User: The target is a glutaredoxin domain-containing protein.

Target sequence: MKTLKNVVIYTKDHCPFCARVKNYLTSEKVDFKQIRVDDDPKTYLELKERTNLQTVPQVFVDGEFIGSATDFFSWIDG

Starting antibody Fv, with heavy (HC) and light (LC) chains each numbered sequentially: VH: EVQLQQSGPELVKPGASVKISCKASGYTFTKFYMNWVKQSHGKNLEWIGLIRPKKGSTRYNQKFKGKATLTVDKSSRTAYMELLSLTSEDSAVYYCARGRLLEGSLAVWGAGTTVTVSS VL: DIQMTQTTSSLSASLGDRVTISCRASQDIRERLHWYQQKPDGTVNLLIFYADFLQSGVPSRFSGSGSGTDYSLTISNLEQEDIATYFCQQAYSSPLTFGGGTKLEIK

In silico complex, binder last:
């Protein structure tokens, strides 16, 4: 069983995978913080350097990097 | 459990160098950044820099460029910091700390290594 | 460099009290603010990350709040083990920088 606490998601507007992750968290009644990278290119550049993932969403649970939407849902199912 | 074991205290002369170690256990060493922090006079904390063990890439606080050199040995799961051209201002406690990929929080700290530069 | 200011360098409180420790950043750090406890023996523990996320294993009497430039750590129902120095740290911009610390004593 996966514990969904202290969730942070990096997102963009008009991002269906971002919406899918957020919708899942909302349906599970999990609070999360969203960091939009659309208007914050420095934050996005630094994020990509830390995680080596070039796309959004990027999902963190309890401070640990989970990955993309695909990685998140695989992690949930695992 | 995650543990960072630092090398013991160092008493060194001005102008010399010292290399202190931080051995990691309980996690995948190459997955996380290792950070180093200086504490002067039991009070002021200063971030020295970090190293990504997988590639050995580093990022330094500009204040410590030329003073500190960060390296790793992946086979022994050990991070190192070498301090050069020591002066009394380098006398401090030095911590290694494992960071997280989320916004530079330092989740696990070593016990610290005291460096004393004697006149 | 982003300066982090903890204007209260020390404070004394009684067991069971509620205390609030303040931390101010020289610019908006967008909640990339972490709190650490350094025990008298030098042991450092992460308490709060991302302004208000409680680190696993930390008692719920610790809480964080704030946004922009102003952040706080609140400790309720003070216990003897809470004797320590508390540091804030920003992670919004390199280099990472710390506040000067607030030493908590129990009277």
């Amino acid at each position: 069983m996966k514990t969904l606490k202290n969730v942070v998601i990096y997102t963009k507007d008009h991002c269906p995978f971002c919406a899918r992750v957020k919708n899942y968290l909302t349906s599970e009644k999990v609070d999360f913080k969203q960091i939009r990278v659309d208007d914050d290119p420095k934050t996005y550049l630094e994020l990509k350097e830390r995680t080596n993932l070039q796309t959004v969403p990027q999902v963190f649970v309890d401070g640990e990097f989970i990955g993309s939407a695909t990685d998140f849902f695989s992690w949930i199912d695992g | 459990e995650v543990q960072l074991q630092q090398s013991g205290p160092e008493l060194v002369k001005p102008g010399a160098s010292v290399k202190i170690s931080c051995k990691a256990s309980g996690y995948t060493f190459t997955k996380f950044y290792m950070n180093w922090v200086k504490q002067s006079h039991g009070k002021n904390l200063e971030w020295i820099g970090l190293i990504r063990p997988k590639k050995g890439s580093t990022r330094y606080n500009q204040k410590f460029k030329g003073k500190a050199t960060l390296t790793v040995d992946k086979s022994s799961r050990t991070a190192y910091m070498e301090l050069l051209s020591l002066t009394s201002e380098d006398s401090a406690v030095y911590y290694c700390a494992r960071g997280r990929l989320l916004e530079g929080s330092l989740a696990v700290w070593g016990a610290g290594t005291t460096v004393t530069v004697s006149s | 460099d982003i300066q982090m200011t903890q204007t209260t360098s020390s404070l004394s409180a009684s067991l069971g009290d509620r205390v609030t420790i303040s931390c101010r950043a020289s610019q908006d750090i967008r909640e990339r603010l972490h709190w650490y406890q350094q025990k008298p023996d030098g042991t450092v523990n992460l308490l709060i990350f991302y302004a208000d996320f409680l680190q696993s294993g930390v008692p719920s009497r610790f809480s964080g709040s704030g946004s922009g430039t102003d952040y706080s750590l609140t400790i309720s129902n003070l216990e003897q083990e809470d004797i320590a120095t508390y540091f804030c740290q920003q992670a919004y911009s390199s280099p990472l920088t710390f506040g000067g610390g607030t030493k908590l004593e129990i009277k």

Reply: All structures and binding effects here are model predictions, not experimental findings.

User: LC Arg32 rests against target Ile35. Is the predicted effect of R32Q on affinity positive, negative, or null?

Reply: Negative. The variant has no reliable pose, so its contacts are unknown. Arginine's longer side chain or its charge may matter here.

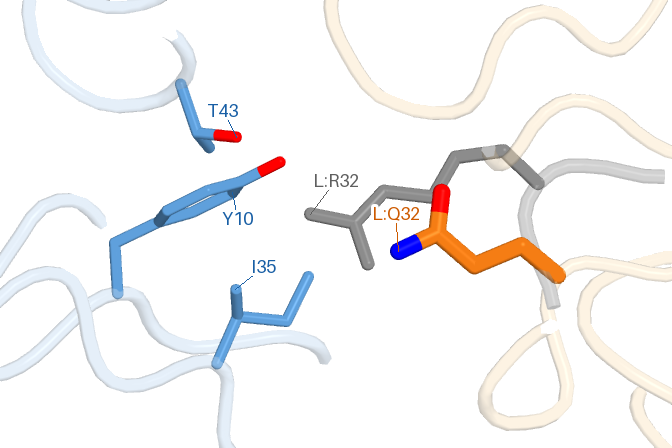
LC R32Q near target Tyr10, Ile35 and Thr43, with the old side chain gray, the new one orange and the target's residues blue. These views use one predicted model apiece and draw its polar contacts as dashes; the text counts only contacts that most of the models share.

User: HC Gly99 has no steady contact, while HC Arg100 touches target Asp62 and Gly63 and salt-bridges Glu64. Does G99P with R100G give the target a stronger partner?

Reply: No, a far weaker one is predicted, with no dependable pose. Both mutations could reshape CDR-H3, so neither can be blamed alone.

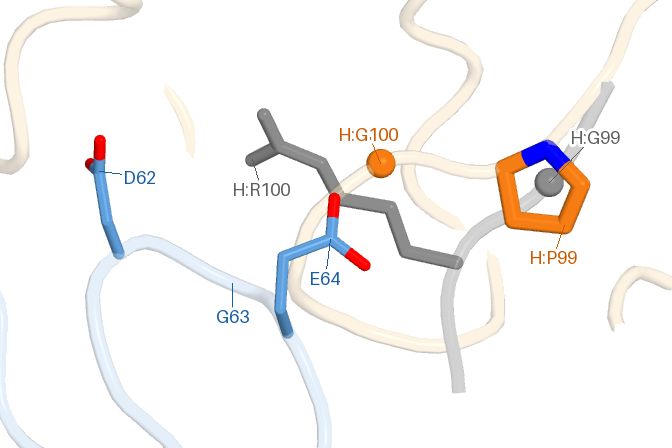
HC G99P and R100G, laid onto the earlier pose near target Asp62, Gly63 and Glu64.

User: HC Glu103 salt-bridges target Arg50, and HC Leu106 makes no stable contact. Can I order E103S with L106F without losing binding?

Reply: No, predicted binding drops sharply, and the pose is uncertain. Losing the charge pair is a plausible cause, but this variant cannot separate the mutations.

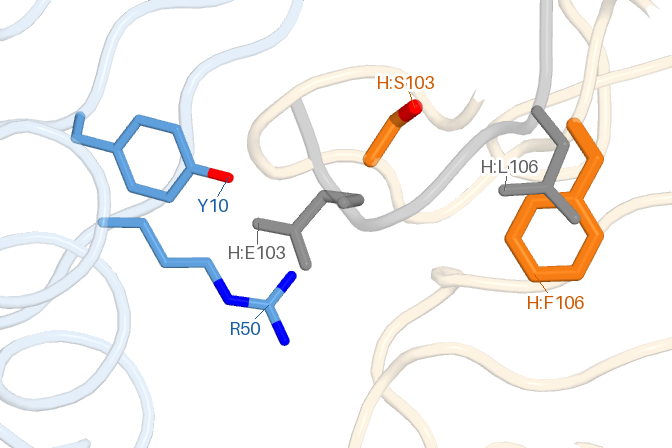
HC E103S and L106F with target Tyr10 and Arg50.

User: LC Tyr92 only grazes target Asp40. Would Y92H bind less well than the best design so far?

Reply: No, about as well in the model, so Tyr92 stays. Histidine makes no lasting contact, but there is apparently little to lose in this pose.

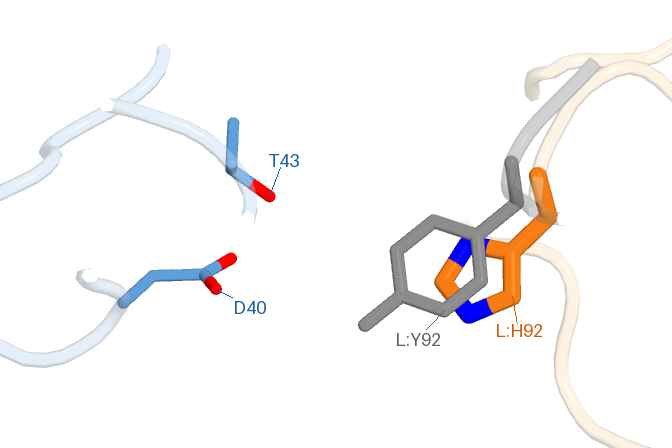
LC Y92H near target Asp40 and Thr43.

User: LC framework residue Phe49 lies against target Asn6, Asp62 and Gly63. Would F49H help or hurt?

Reply: It is predicted to help, making this the best design so far. His49 touches only Asn6, and a polar ring may suit that polar neighborhood. Contacts also change elsewhere: HC Lys31 replaces HC Arg100 as the partner of target Glu64, while HC Tyr33 and Arg52 lose their grip. The gain may therefore not be local.

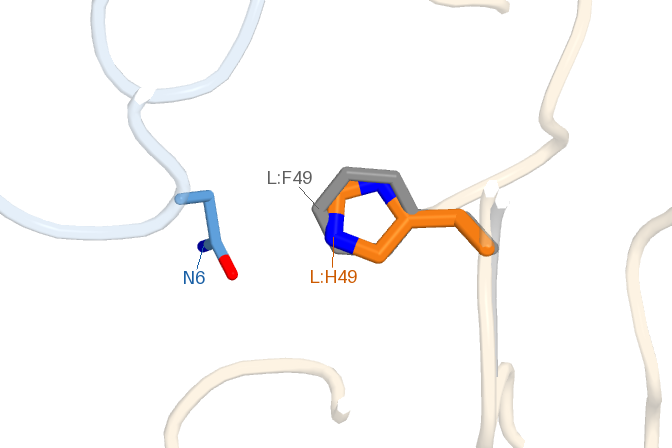
LC F49H beside target Asn6, with the old binder laid onto the new pose.

User: HC Lys31 now salt-bridges target Glu64. What is the expected effect of K31R on affinity?

Reply: Null, so Lys31 stays. Arginine keeps the salt bridge, suggesting that either positive side chain serves.

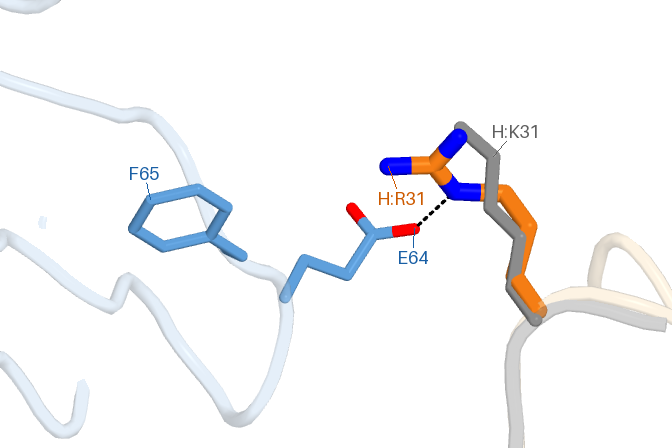
HC K31R near target Glu64 and Phe65.

User: LC Tyr50 covers target Val8, Lys33 and Ile35 and hydrogen-bonds to Tyr10. Does Y50L make a stronger partner?

Reply: Yes, a stronger one is predicted, and it becomes the best design so far. Leucine gives up the hydrogen bond but touches the other three residues. A compact hydrophobic side chain probably fits this greasy patch of the target's strands better.

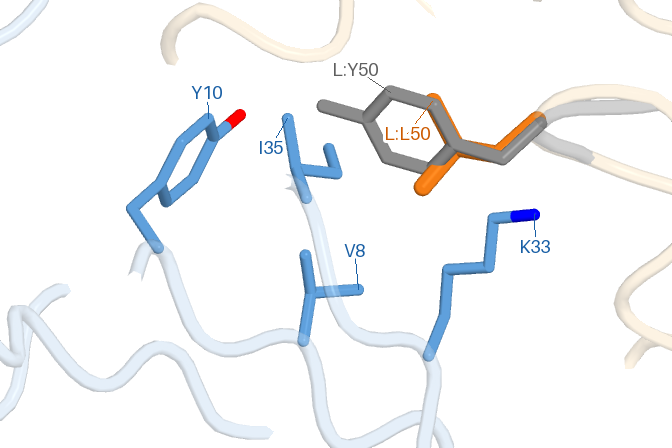
LC Y50L with target Val8, Tyr10, Lys33 and Ile35.

User: LC Ala91 has no steady target contact. Can I order A91D without losing binding?

Reply: No, predicted binding falls steeply. Aspartate makes no stable contact either, and the small changes elsewhere don't explain the loss. A charge here might disturb the antibody's own loop packing.

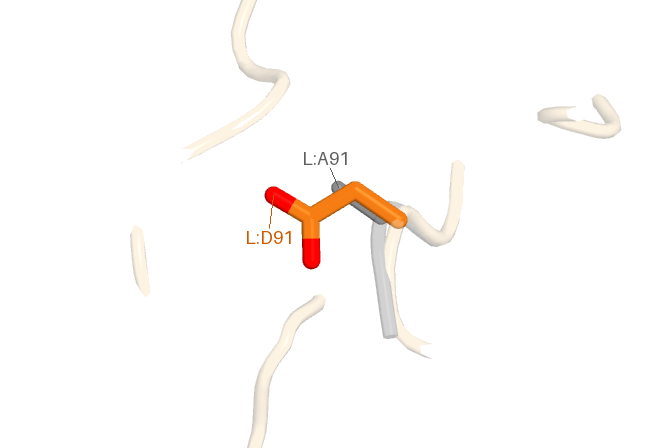
LC A91D, with no target residue close enough to draw.

User: LC Phe53 spans target Asn6, Val7, Val8, Asp31, Phe32 and Lys33. Would F53E bind less well?

Reply: Yes, much less well in the model, which finds no convincing pose. Glutamate probably cannot replace the ring's broad packing, and it would bring negative charge near target Asp31.

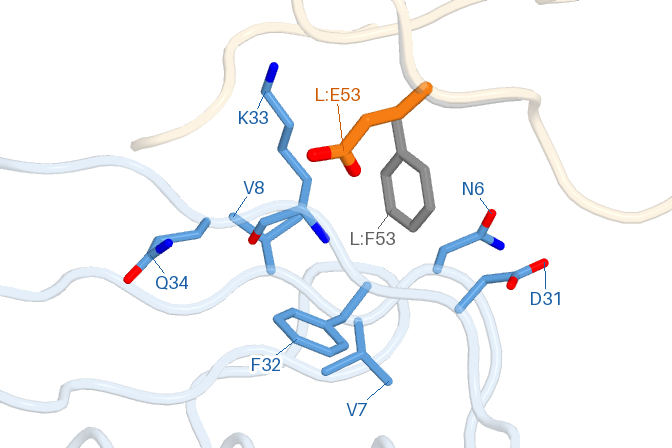
LC F53E, laid onto the earlier pose near target Asn6 to Val8 and Asp31 to Gln34.

User: LC Glu31 salt-bridges target Lys33, and LC His49 touches target Asn6. Would E31N with H49F help or hurt?

Reply: They are predicted to hurt. Asn31 holds no contact, while Phe49 touches Asn6 and Gly63. The pose shifts, restoring some starting HC contacts but breaking the bridge from HC Lys31 to target Glu64. This fits the earlier preference for His49, though either mutation could contribute.

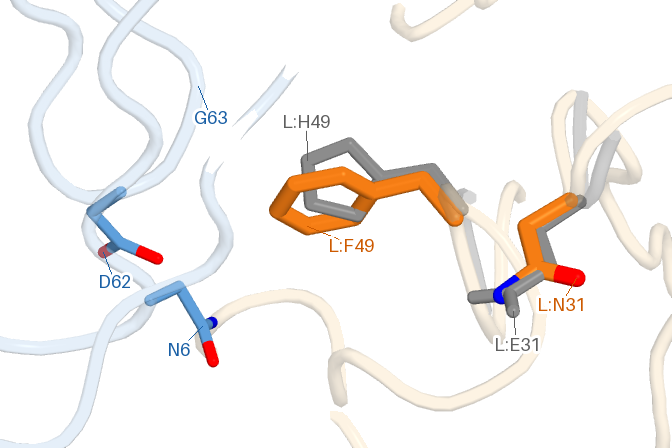
LC E31N and H49F with target Asn6, Asp62 and Gly63, the old binder laid onto the new pose.

User: LC Leu50 sits on target Val8, Lys33 and Ile35. Is the predicted effect of L50N positive, negative, or null?

Reply: Strongly negative, with no trustworthy pose. Asparagine is close to leucine in size but polar, so this patch appears to need a hydrophobic surface, which tyrosine's ring also offers.

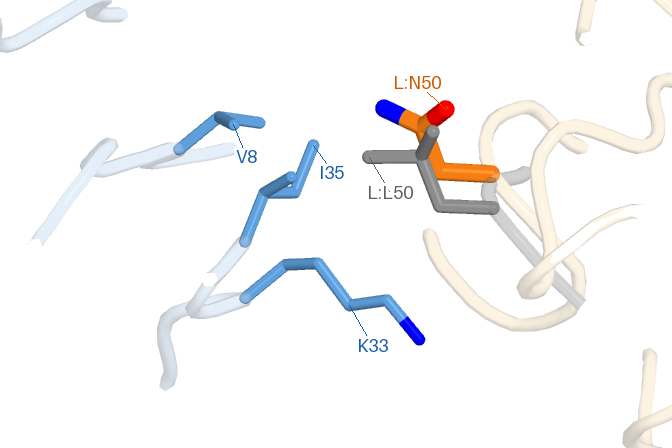
LC L50N near target Val8, Lys33 and Ile35.

User: In the best design so far, LC Tyr92 leans on target Lys42 and shares a backbone hydrogen bond with it. Does Y92V make a stronger partner?

Reply: No, a weaker one is predicted. Valine loses both contacts, and a new hydrogen bond from LC Arg30 to target Thr43 evidently doesn't compensate. Valine may be too short to reach.

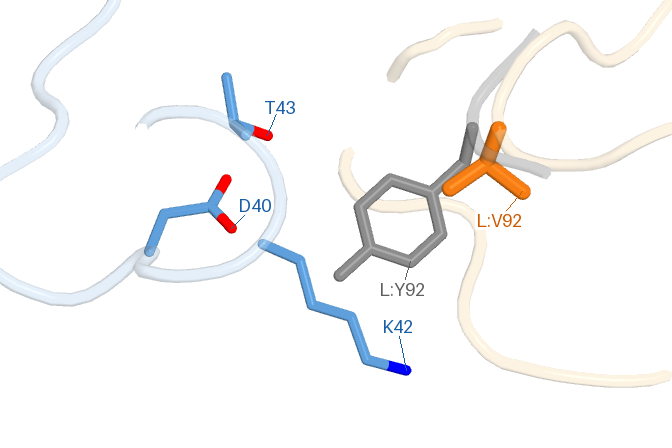
LC Y92V near target Asp40, Lys42 and Thr43.

User: HC Leu106 still has no steady contact. Can I order L106F alone without losing binding?

Reply: Yes, predicted binding holds steady, though Leu106 is kept. Phenylalanine doesn't engage the target either. This points to E103S as the cause of the earlier pair's loss, although the background has since changed.

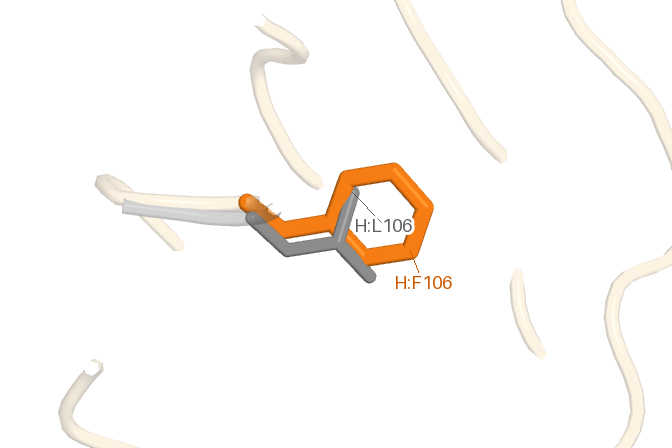
HC L106F, with no target residue near enough to draw.

User: HC Arg100 now touches target Asn6 and Gly63 and salt-bridges Asp62. HC Leu102 contacts target Tyr10, Glu46 and Leu47. Would R100S with L102S bind less well?

Reply: No, it is predicted to bind better, becoming the best design so far. Ser100 keeps the Gly63 contact. Ser102 nestles against target Val8 and Phe60, with backbone hydrogen bonds to Tyr10 and Arg50. HC Tyr33, Arg52 and Leu101 also engage target Arg50, while LC Glu31 loses its salt bridge. Smaller side chains may let CDR-H3 settle closer, but the credit belongs to the pair.

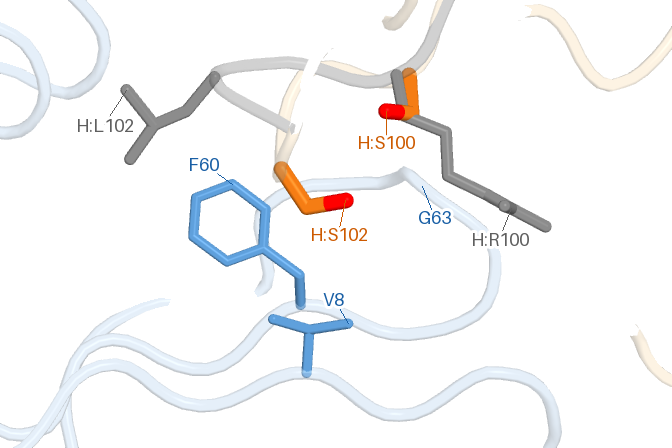
HC R100S and L102S with target Val8, Phe60 and Gly63, the old binder laid onto the new pose.

User: LC Tyr92 retains its packing and hydrogen bond with target Lys42. Would Y92I help or hurt?

Reply: It is predicted to hurt badly, leaving no reliable pose. Isoleucine and valine both branch near the backbone, whereas histidine was tolerated in an earlier pose, so this position may prefer a flat ring.

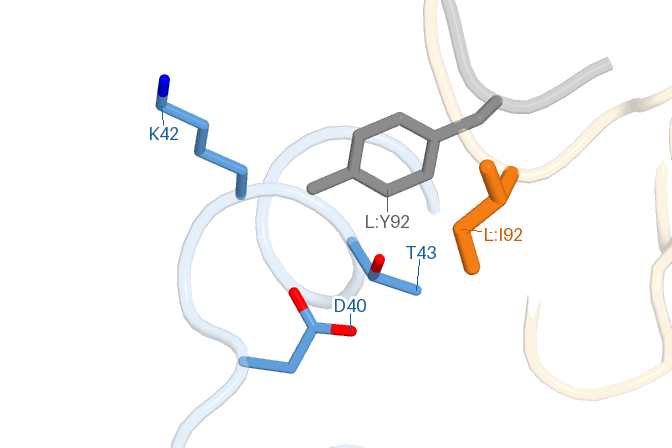
LC Y92I near target Asp40, Lys42 and Thr43.

User: Which design is best overall?

Reply: The one carrying LC F49H and Y50L with HC R100S and L102S. Its modelled interface is confident, and it is predicted to bind far better than the start.

Its sequence: VH: EVQLQQSGPELVKPGASVKISCKASGYTFTKFYMNWVKQSHGKNLEWIGLIRPKKGSTRYNQKFKGKATLTVDKSSRTAYMELLSLTSEDSAVYYCARGSLSEGSLAVWGAGTTVTVSS VL: DIQMTQTTSSLSASLGDRVTISCRASQDIRERLHWYQQKPDGTVNLLIHLADFLQSGVPSRFSGSGSGTDYSLTISNLEQEDIATYFCQQAYSSPLTFGGGTKLEIK

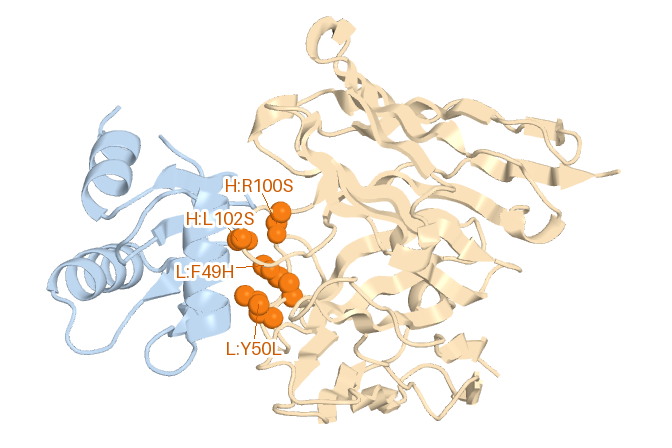
The final complex, target pale blue and binder pale orange, with mutated side chains as orange spheres.

User: What does this target want from a binder?

Reply: The predictions favor hydrophobic cover on the strands around target Val8, Lys33 and Ile35, from leucine at LC 50 and phenylalanine at LC 53. They favor histidine at LC 49 and tyrosine at LC 92, the latter against target Lys42. Serines together at HC 100 and 102 suit the surface around target Phe60 and Gly63, with backbone hydrogen bonds helping to hold target Arg50.

Complementary charges surround this core: lysine or arginine at HC 31 for target Glu64, LC Arg30 and Arg32 for target Asp40, and LC Asp52 for target Lys33. Of these, only HC 31 and LC 32 are tested directly.

The predictions argue against asparagine at LC 50, acids at LC 53 or 91, glutamine at LC 32, valine or isoleucine at LC 92, and HC Pro99 paired with Gly100. They also suggest caution about replacing HC Glu103.